Interviewer: What is the target, and where does the binder sit?

Designer: It is a PAS domain S-box protein from an unclassified Caloramator, possibly just one domain. The site combines its N-terminal helix with a neighbouring, largely hydrophobic sheet.

Interviewer: The target sequence is: MIANMVLEKIIDKMQNAFAYHKVVYDDKNKPIDYEFIYVNNAFEELTGLKKQEVIGEKVTKIIPNIKESSLNWIEYYSKIAENESEGHIEQYFDIWDRWYKIDVFSPEKGYFATLFYDITDMKKQQNR

The starting minibinder, of 71 residues, is: SERLTSLQARLAIALAIVEERGDDSEAIRREIRKILEAMLKTLKEMYAEASGEQKETTGEWIKLVEEILAQ

A model of the two together, with the target as the first chain:
């Protein structure tokens, strides 16, 4: 619909990487993965991952080493999604040599959204 | 601003729901309108305090949002 194309213009002006996800559960209702529902242009620029490659896909397929991270991202995000709550985390990403603040919130049980803010310059100021 | 970014995120979620579920209900249209109205208020506050390039950019946003709301 034409209105959706115009709404996308507003969303694409967003400078922060944004992603919207659905938690994937096993047959015992244990969270085991999450799926990409939507990502913006800033997300593609940040990660190098393309919308057409990630939408509908599971994070364990897209980032095979995600479970080897120091933070159990699937468990963390799924708790927020189950409680319809929010969280704020600062994380260093070696691959980009940058610090990000990740705001995560759940608008609906079983779903969550993330916003990434680059805070590397702020961290350099704090460490000096 | 964080308020503007939060509203943009909620708008993106609303659009994703429309596209994923095919939801074109009055309820989702009302939610989108409420989000846009909150964005317009925020943008006008930013515009009043902005100068230079920031004021021009904020003004462009205001025009875009107002055009959508007029439909």
């Amino acid at each position: 619909m034409i209105a959706n194309m115009v709404l996308e213009k507003i969303i694409d002006k967003m400078q922060n990487a944004f992603a919207y996800h659905k938690v994937v559960y096993d047959d015992k209702n244990k969270p085991i993965d999450y799926e990409f529902i939507y990502v913006n242009n800033a997300f593609e620029e940040l990660t190098g991952l393309k919308k057409q490659e990630v939408i509908g896909e599971k994070v364990t397929k897209i980032i095979p080493n995600i479970k080897e991270s120091s933070l159990n991202w699937i468990e963390y995000y799924s708790k927020i999604a189950e409680n319809e709550s929010e969280g704020h985390i600062e994380q260093y990403f070696d691959i980009w040599d940058r610090w990000y603040k990740i705001d995560v919130f759940s608008p609906e049980k079983g779903y969550f959204a993330t916003l990434f803010y680059d805070i590397t310059d702020m961290k350099k100021q704090q460490n000096r | 601003s964080e308020r503007l970014t939060s509203l943009q995120a909620r708008l993106a979620i609303a659009l994703a729901i429309v596209e994923e579920r095919g939801d074109d209900s009055e309820a989702i249209r009302r939610e989108i309108r409420k989000i846009l109205e909150a964005m317009l208020k925020t943008l006008k506050e930013m515009y009043a305090e902005a100068s230079g390039e920031q004021k021009e950019t904020t003004g462009e946003w205001i025009k875009l949002v107002e055009e959508i709301l007029a439909q």

How do they meet?

Designer: Binder helix 1 lies against both sheet and helix, while helices 2 and 3 also cover the target helix. All structures and binding effects here are computed, not measured. Each design mutates the template, meaning the best sequence so far.

Interviewer: Is the A9K, E20A variant a weaker or stronger partner?

Designer: Weaker, the predictions suggest. Binder Ala9 originally rests on target Phe18, and binder Glu20 on target Ile37, but the variant has no reliable placement. A long, charged lysine may fit poorly against the aromatic ring, though neither mutation is isolated.

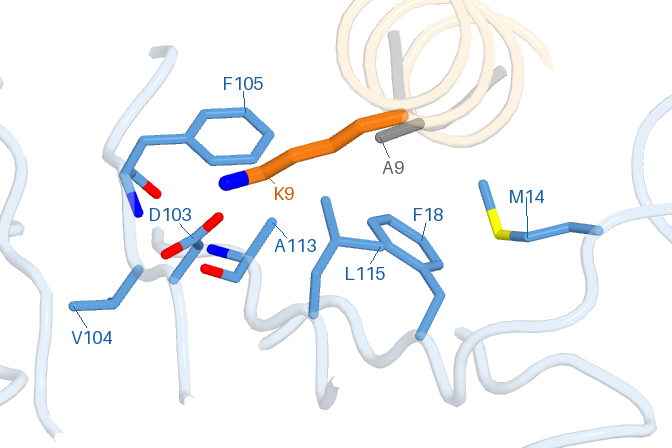
A9K is overlaid on the template's pose, with the old side chain gray, the new orange, and target residues including Phe18, Phe105 and Leu115 blue. Dashes in these pictures mark polar contacts in a single prediction; only those that persist from model to model count as bonds in the text.

Interviewer: Can I order T5Y with I13V without losing binding?

Designer: Yes, predicted binding holds steady. Binder residue 5 trades target Leu115 for Asn16, while the smaller Val13 keeps isoleucine's contacts with target Phe18, Tyr20, Phe105 and Pro107. Binder Gln8 loses its hydrogen bond to the target Ile10 backbone. With no gain, the template stays.

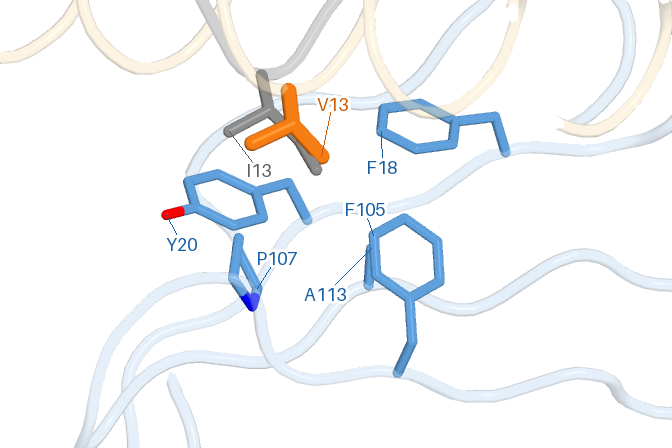
I13V is shown with target Phe18, Tyr20, Phe105 and Pro107.

Interviewer: Characterise the effect of E20D on binding.

Designer: Neutral: modelled binding is about the same, so it is not adopted. The shorter aspartate keeps both the negative charge and the contact with target Ile37.

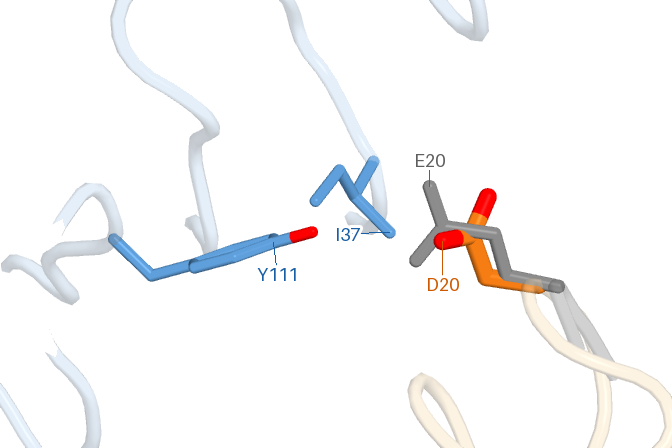
E20D is shown with target Ile37 and Tyr111.

Interviewer: Do Q8L, E20A, T58I and L64F together weaken or strengthen the association?

Designer: They are predicted to weaken it. Binder Leu8 still meets target Met14 but cannot make glutamine's hydrogen bond, and Ala20 hardly reaches target Ile37. In binder helix 3, Phe64 loses leucine's hold on target Lys9, Ile10 and Lys13, while residue 58 makes no lasting contact either way. Thinner coverage of the target helix may contribute.

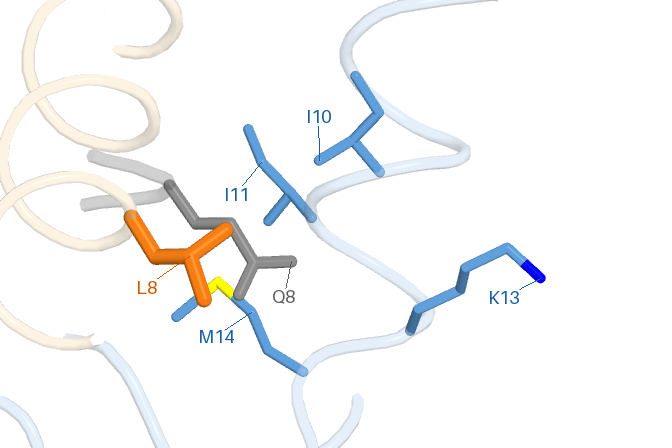
Q8L is shown with target Ile10, Ile11, Lys13 and Met14.

Interviewer: Does A12E with E20V make a weaker or stronger partner?

Designer: A weaker one in the predictions, with no dependable binding arrangement. Binder Ala12 normally nestles among target Ile11, Phe18 and Tyr38, where glutamate would plausibly add crowding and bury a charge. The valine facing target Ile37 could also matter.

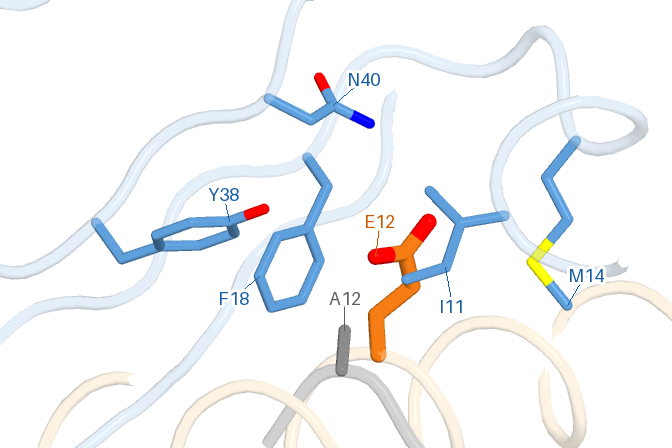
A12E is shown with target Ile11, Met14, Phe18 and Tyr38.

Interviewer: Can I order E19S with E20V and expect to keep binding?

Designer: No, binding is expected to drop. Serine removes the binder Glu19 charge near target Glu8, which sounds helpful, and valine could suit target Ile37. Yet the modelled complex is uncertain, and the contacts don't explain why.

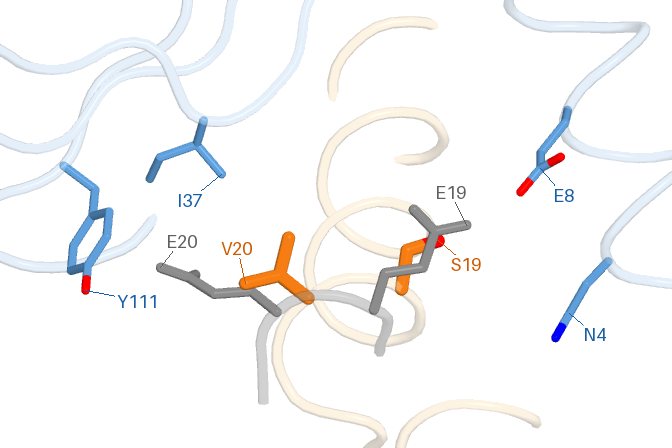
E19S and E20V are shown with target Asn4, Glu8, Ile37 and Tyr111.

Interviewer: How would you characterise I13F with L64F?

Designer: Unfavourable: predicted binding suffers, and the binder's position is unresolved. In the template, its Ile13 sits against the target's aromatic sheet and its Leu64 against the target helix. Rigid rings may be too bulky at either spot.

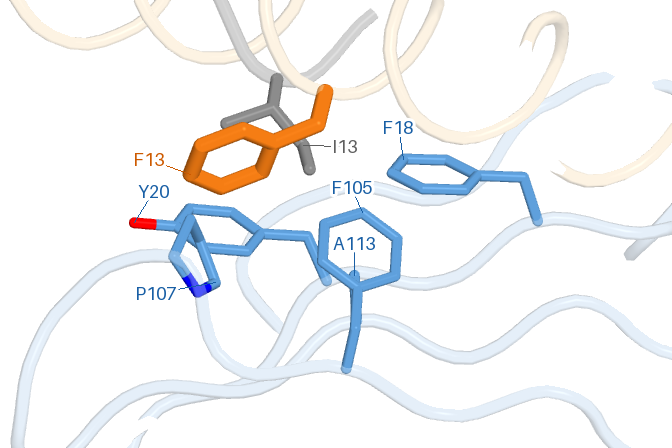
I13F is shown with target Phe18, Tyr20, Phe105 and Pro107.

Interviewer: Does E2V with L15Q weaken or strengthen the association?

Designer: Neither, as modelled, so the template stands. Binder Val2 removes a like charge near target Asp103 but forms no stable contact. Binder Gln15 keeps target Ile11 while giving up leucine's contacts with target Asn4 and Glu8. These effects may be small, or may cancel.

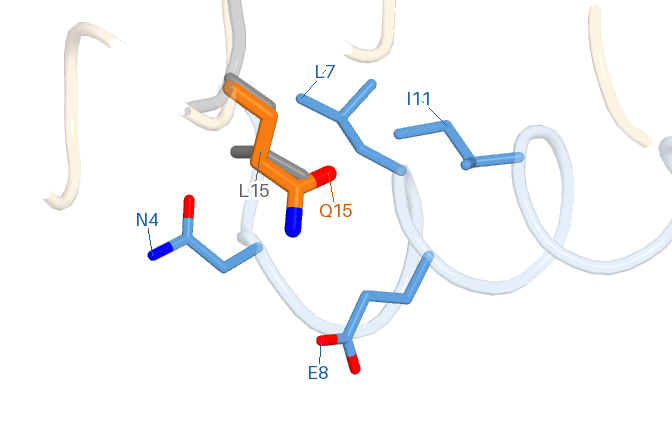
L15Q is shown with target Asn4, Leu7, Glu8 and Ile11.

Interviewer: Is the Q8L, A16P design a weaker or stronger partner?

Designer: Weaker, by prediction, with no trustworthy docking. Leucine cannot donate binder Gln8's side-chain hydrogen bond, and proline replaces binder Ala16, which lies on target Tyr20. Proline lacks the backbone hydrogen a helix needs, so I suspect it distorts helix 1.

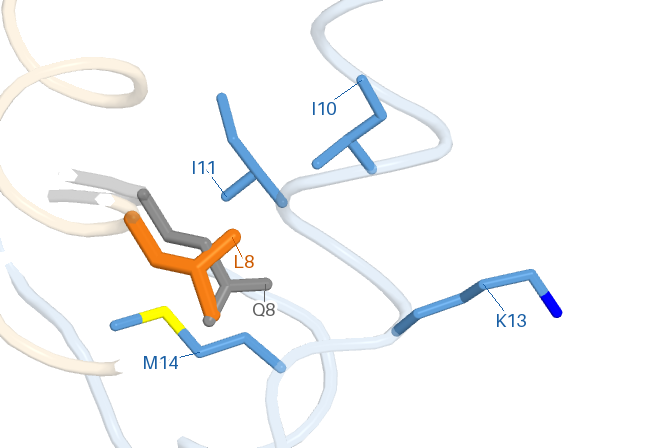
Q8L is drawn beside target Ile10 and Met14.

Interviewer: Could I order A12S with I13L without worrying about binding?

Designer: No, computed binding falls, and no clear complex emerges. Both binder positions normally touch target Phe18. Serine brings a hydroxyl into greasy surroundings and leucine branches differently from isoleucine, so either might spoil a close fit.

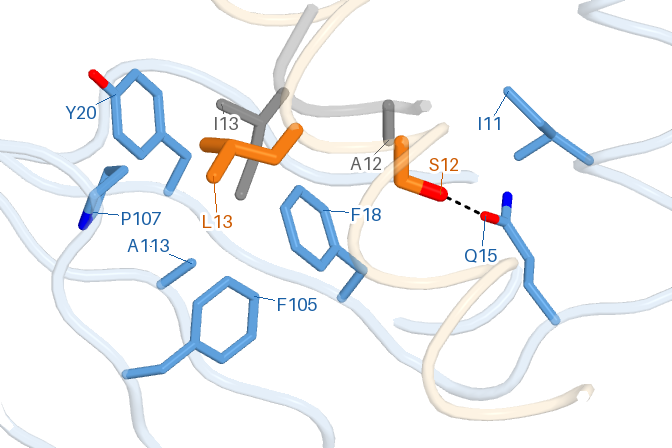
A12S and I13L are shown with target Ile11, Phe18, Tyr20 and Phe105.

Interviewer: Characterise A16P on its own.

Designer: Unfavourable: modelled binding suffers. Replacing the alanine against target Tyr20 with proline is enough to leave the placement uncertain. That supports helix disruption as an explanation for the earlier pairing with Q8L.

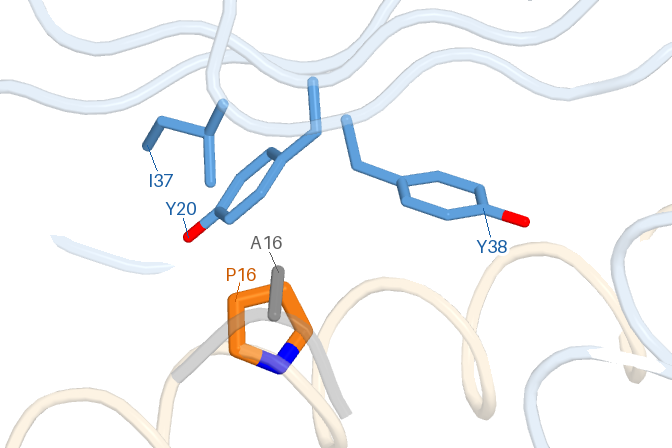
A16P is shown with target Tyr20, Ile37 and Tyr38.

Interviewer: Does E19N weaken or strengthen the association?

Designer: It is predicted to do neither. Binder Asn19 exchanges a like charge near target Glu8 for a hydrogen bond to target Asn4. Elsewhere, binder Ile32 and Ile68 reach target Ile2, while binder Leu64 leaves target Ile10. Despite the attractive chemistry, the starting design remains the template.

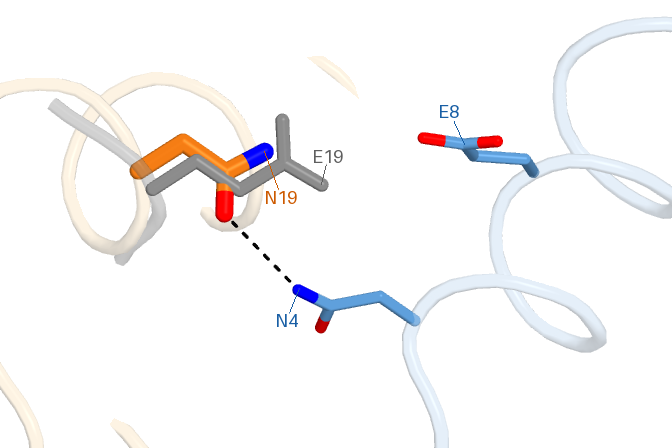
E19N is shown with target Asn4 and Glu8.

Interviewer: Is the I17T variant a weaker or stronger partner?

Designer: Stronger, it appears from the prediction, and it becomes the template. Binder Ile17 has no consistent target contact, whereas threonine grazes target Tyr20, and binder Ile32 picks up target Ile2. A smaller, polar side chain may suit the tyrosine's edge, though such light contact explains little.

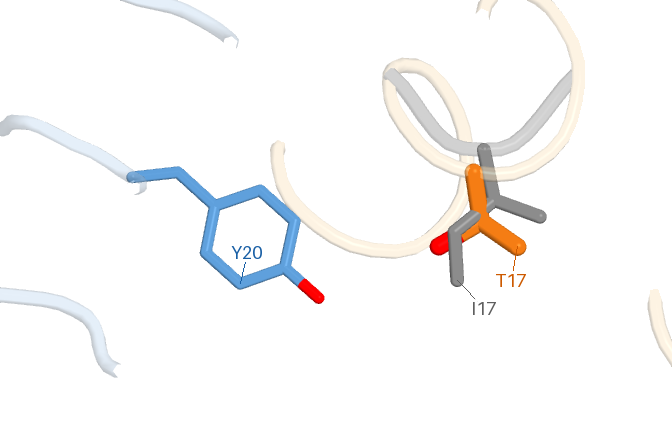
I17T is shown with target Tyr20.

Interviewer: Can I order L15Y with W61L without losing binding?

Designer: Yes, predicted binding improves greatly, and both join I17T in the template. Binder Tyr15 keeps leucine's contacts with target Asn4, Leu7 and Ile11, adds target Tyr38 and Glu8, and hydrogen-bonds to that glutamate. Its ring and hydroxyl seem suited to this mixed greasy and polar surface.

Binder Leu61 touches target Ile10 and Lys13, where tryptophan in the preceding template meets only Lys13. Binder Glu19 also gains a hydrogen bond to target Asn4. The mutations arrive together, so neither earns the credit alone.

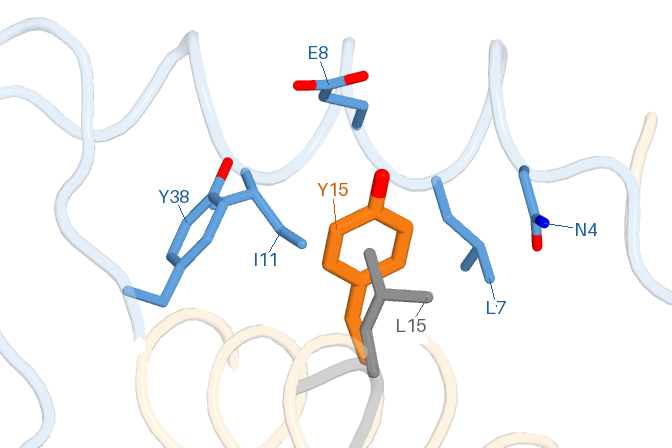
L15Y is shown with target Asn4, Leu7, Glu8, Ile11 and Tyr38.

Interviewer: Characterise the effect of Q8L with E19Q.

Designer: Neutral: computed binding is essentially unaltered, and the template is unchanged. Binder Leu8 replaces the hydrogen bond to target Ile10 with hydrophobic contact, while binder Gln19 loses the bond to target Asn4. Gains elsewhere, including a salt bridge from binder Glu20 to target Lys22, may compensate.

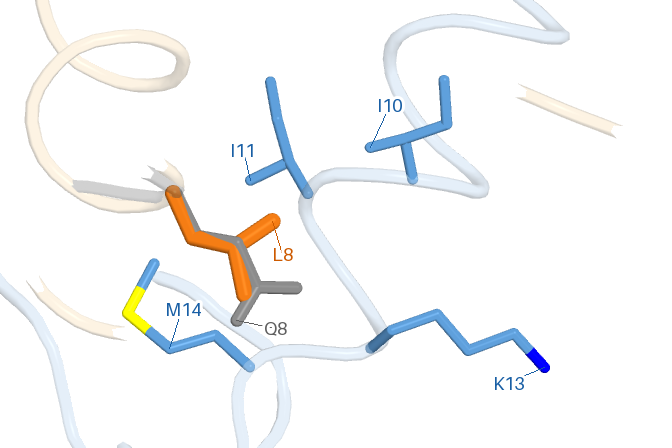
Q8L appears with target Ile10, Ile11, Lys13 and Met14.

Interviewer: Do Q8L, A16G, E20D and I68A weaken or strengthen the association?

Designer: They strengthen it in the predictions, and all enter the template. Binder Leu8 again trades its hydrogen bond for packing on target Ile10, keeping Met14. Binder Asp20 gains a salt bridge to target Lys22, despite sitting near target Glu35. Binder Gly16 and Ala68 only brush the surfaces their predecessors rest on.

Meanwhile, binder Thr17 hydrogen-bonds to target Tyr20, and binder Val65 and Glu67 reach target Ile10 and Val6, respectively. Smaller side chains may let the helices settle closer, but no single cause is isolated.

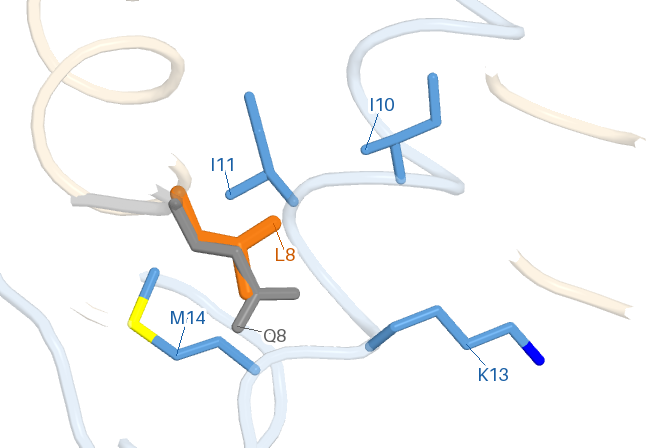
Q8L is shown near target Ile10, Lys13 and Met14.

Interviewer: Is the design with D20S, R29H, R33E and M39L a weaker or stronger partner?

Designer: Apparently neither, as predicted, so these are not kept. Binder Ser20 loses the salt bridge but also the like charge near target Glu35, and hydrogen-bonds to the target Ile37 backbone, perhaps an even trade. Binder residues 29 and 33 remain without stable target contacts, and Leu39 touches target Ile10 more lightly than methionine does.

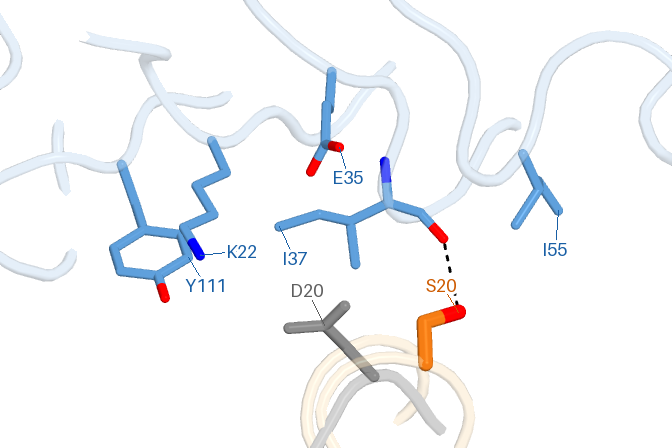
D20S is shown with target Lys22, Glu35 and Ile37.

Interviewer: Which design comes out best overall?

Designer: The one carrying Q8L, L15Y, A16G, I17T, E20D, W61L and I68A. Its interface is confidently modelled, and its predicted binding is far better than at the start.

Its sequence is: SERLTSLLARLAIAYGTVEDRGDDSEAIRREIRKILEAMLKTLKEMYAEASGEQKETTGELIKLVEEALAQ

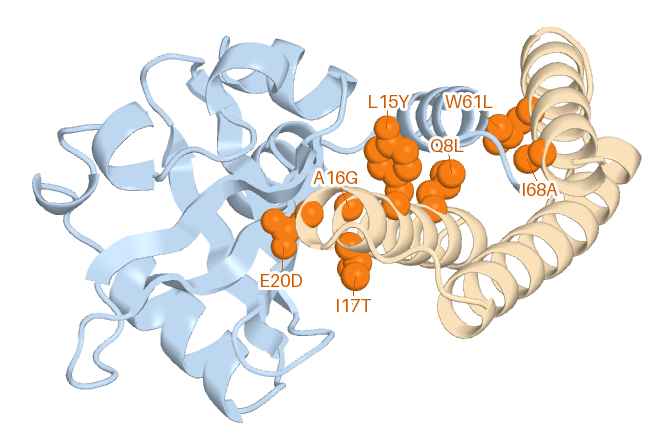
The final complex shows the target in pale blue and the binder in pale orange, with side chains that differ from the start as orange spheres.

Interviewer: What does this target want from a binder?

Designer: The predictions favour hydrophobic cover over target Leu7, Ile10 and Ile11, supplied by binder Leu8, Leu11, Ile32, Leu36, Met39, Leu61, Leu64 and Val65. Against the aromatic sheet, they favour alanines at binder positions 9 and 12, and isoleucine or valine at 13.

Around that core, they favour binder Tyr15 bonding to target Glu8, introduced alongside Leu61, and binder Thr17 beside target Tyr20, the only gain isolated to one mutation. Binder Arg21 pairs with target Glu108. Binder position 16 takes alanine or glycine, and position 20 accepts glutamate, aspartate or serine.

They argue most directly against proline at binder position 16. Also be wary of binder Lys9, Glu12 or Ser12, Phe13 or Leu13, Ser19, Ala20 or Val20, and Phe64, remembering that each is predicted to bind worse only in combination with other mutations.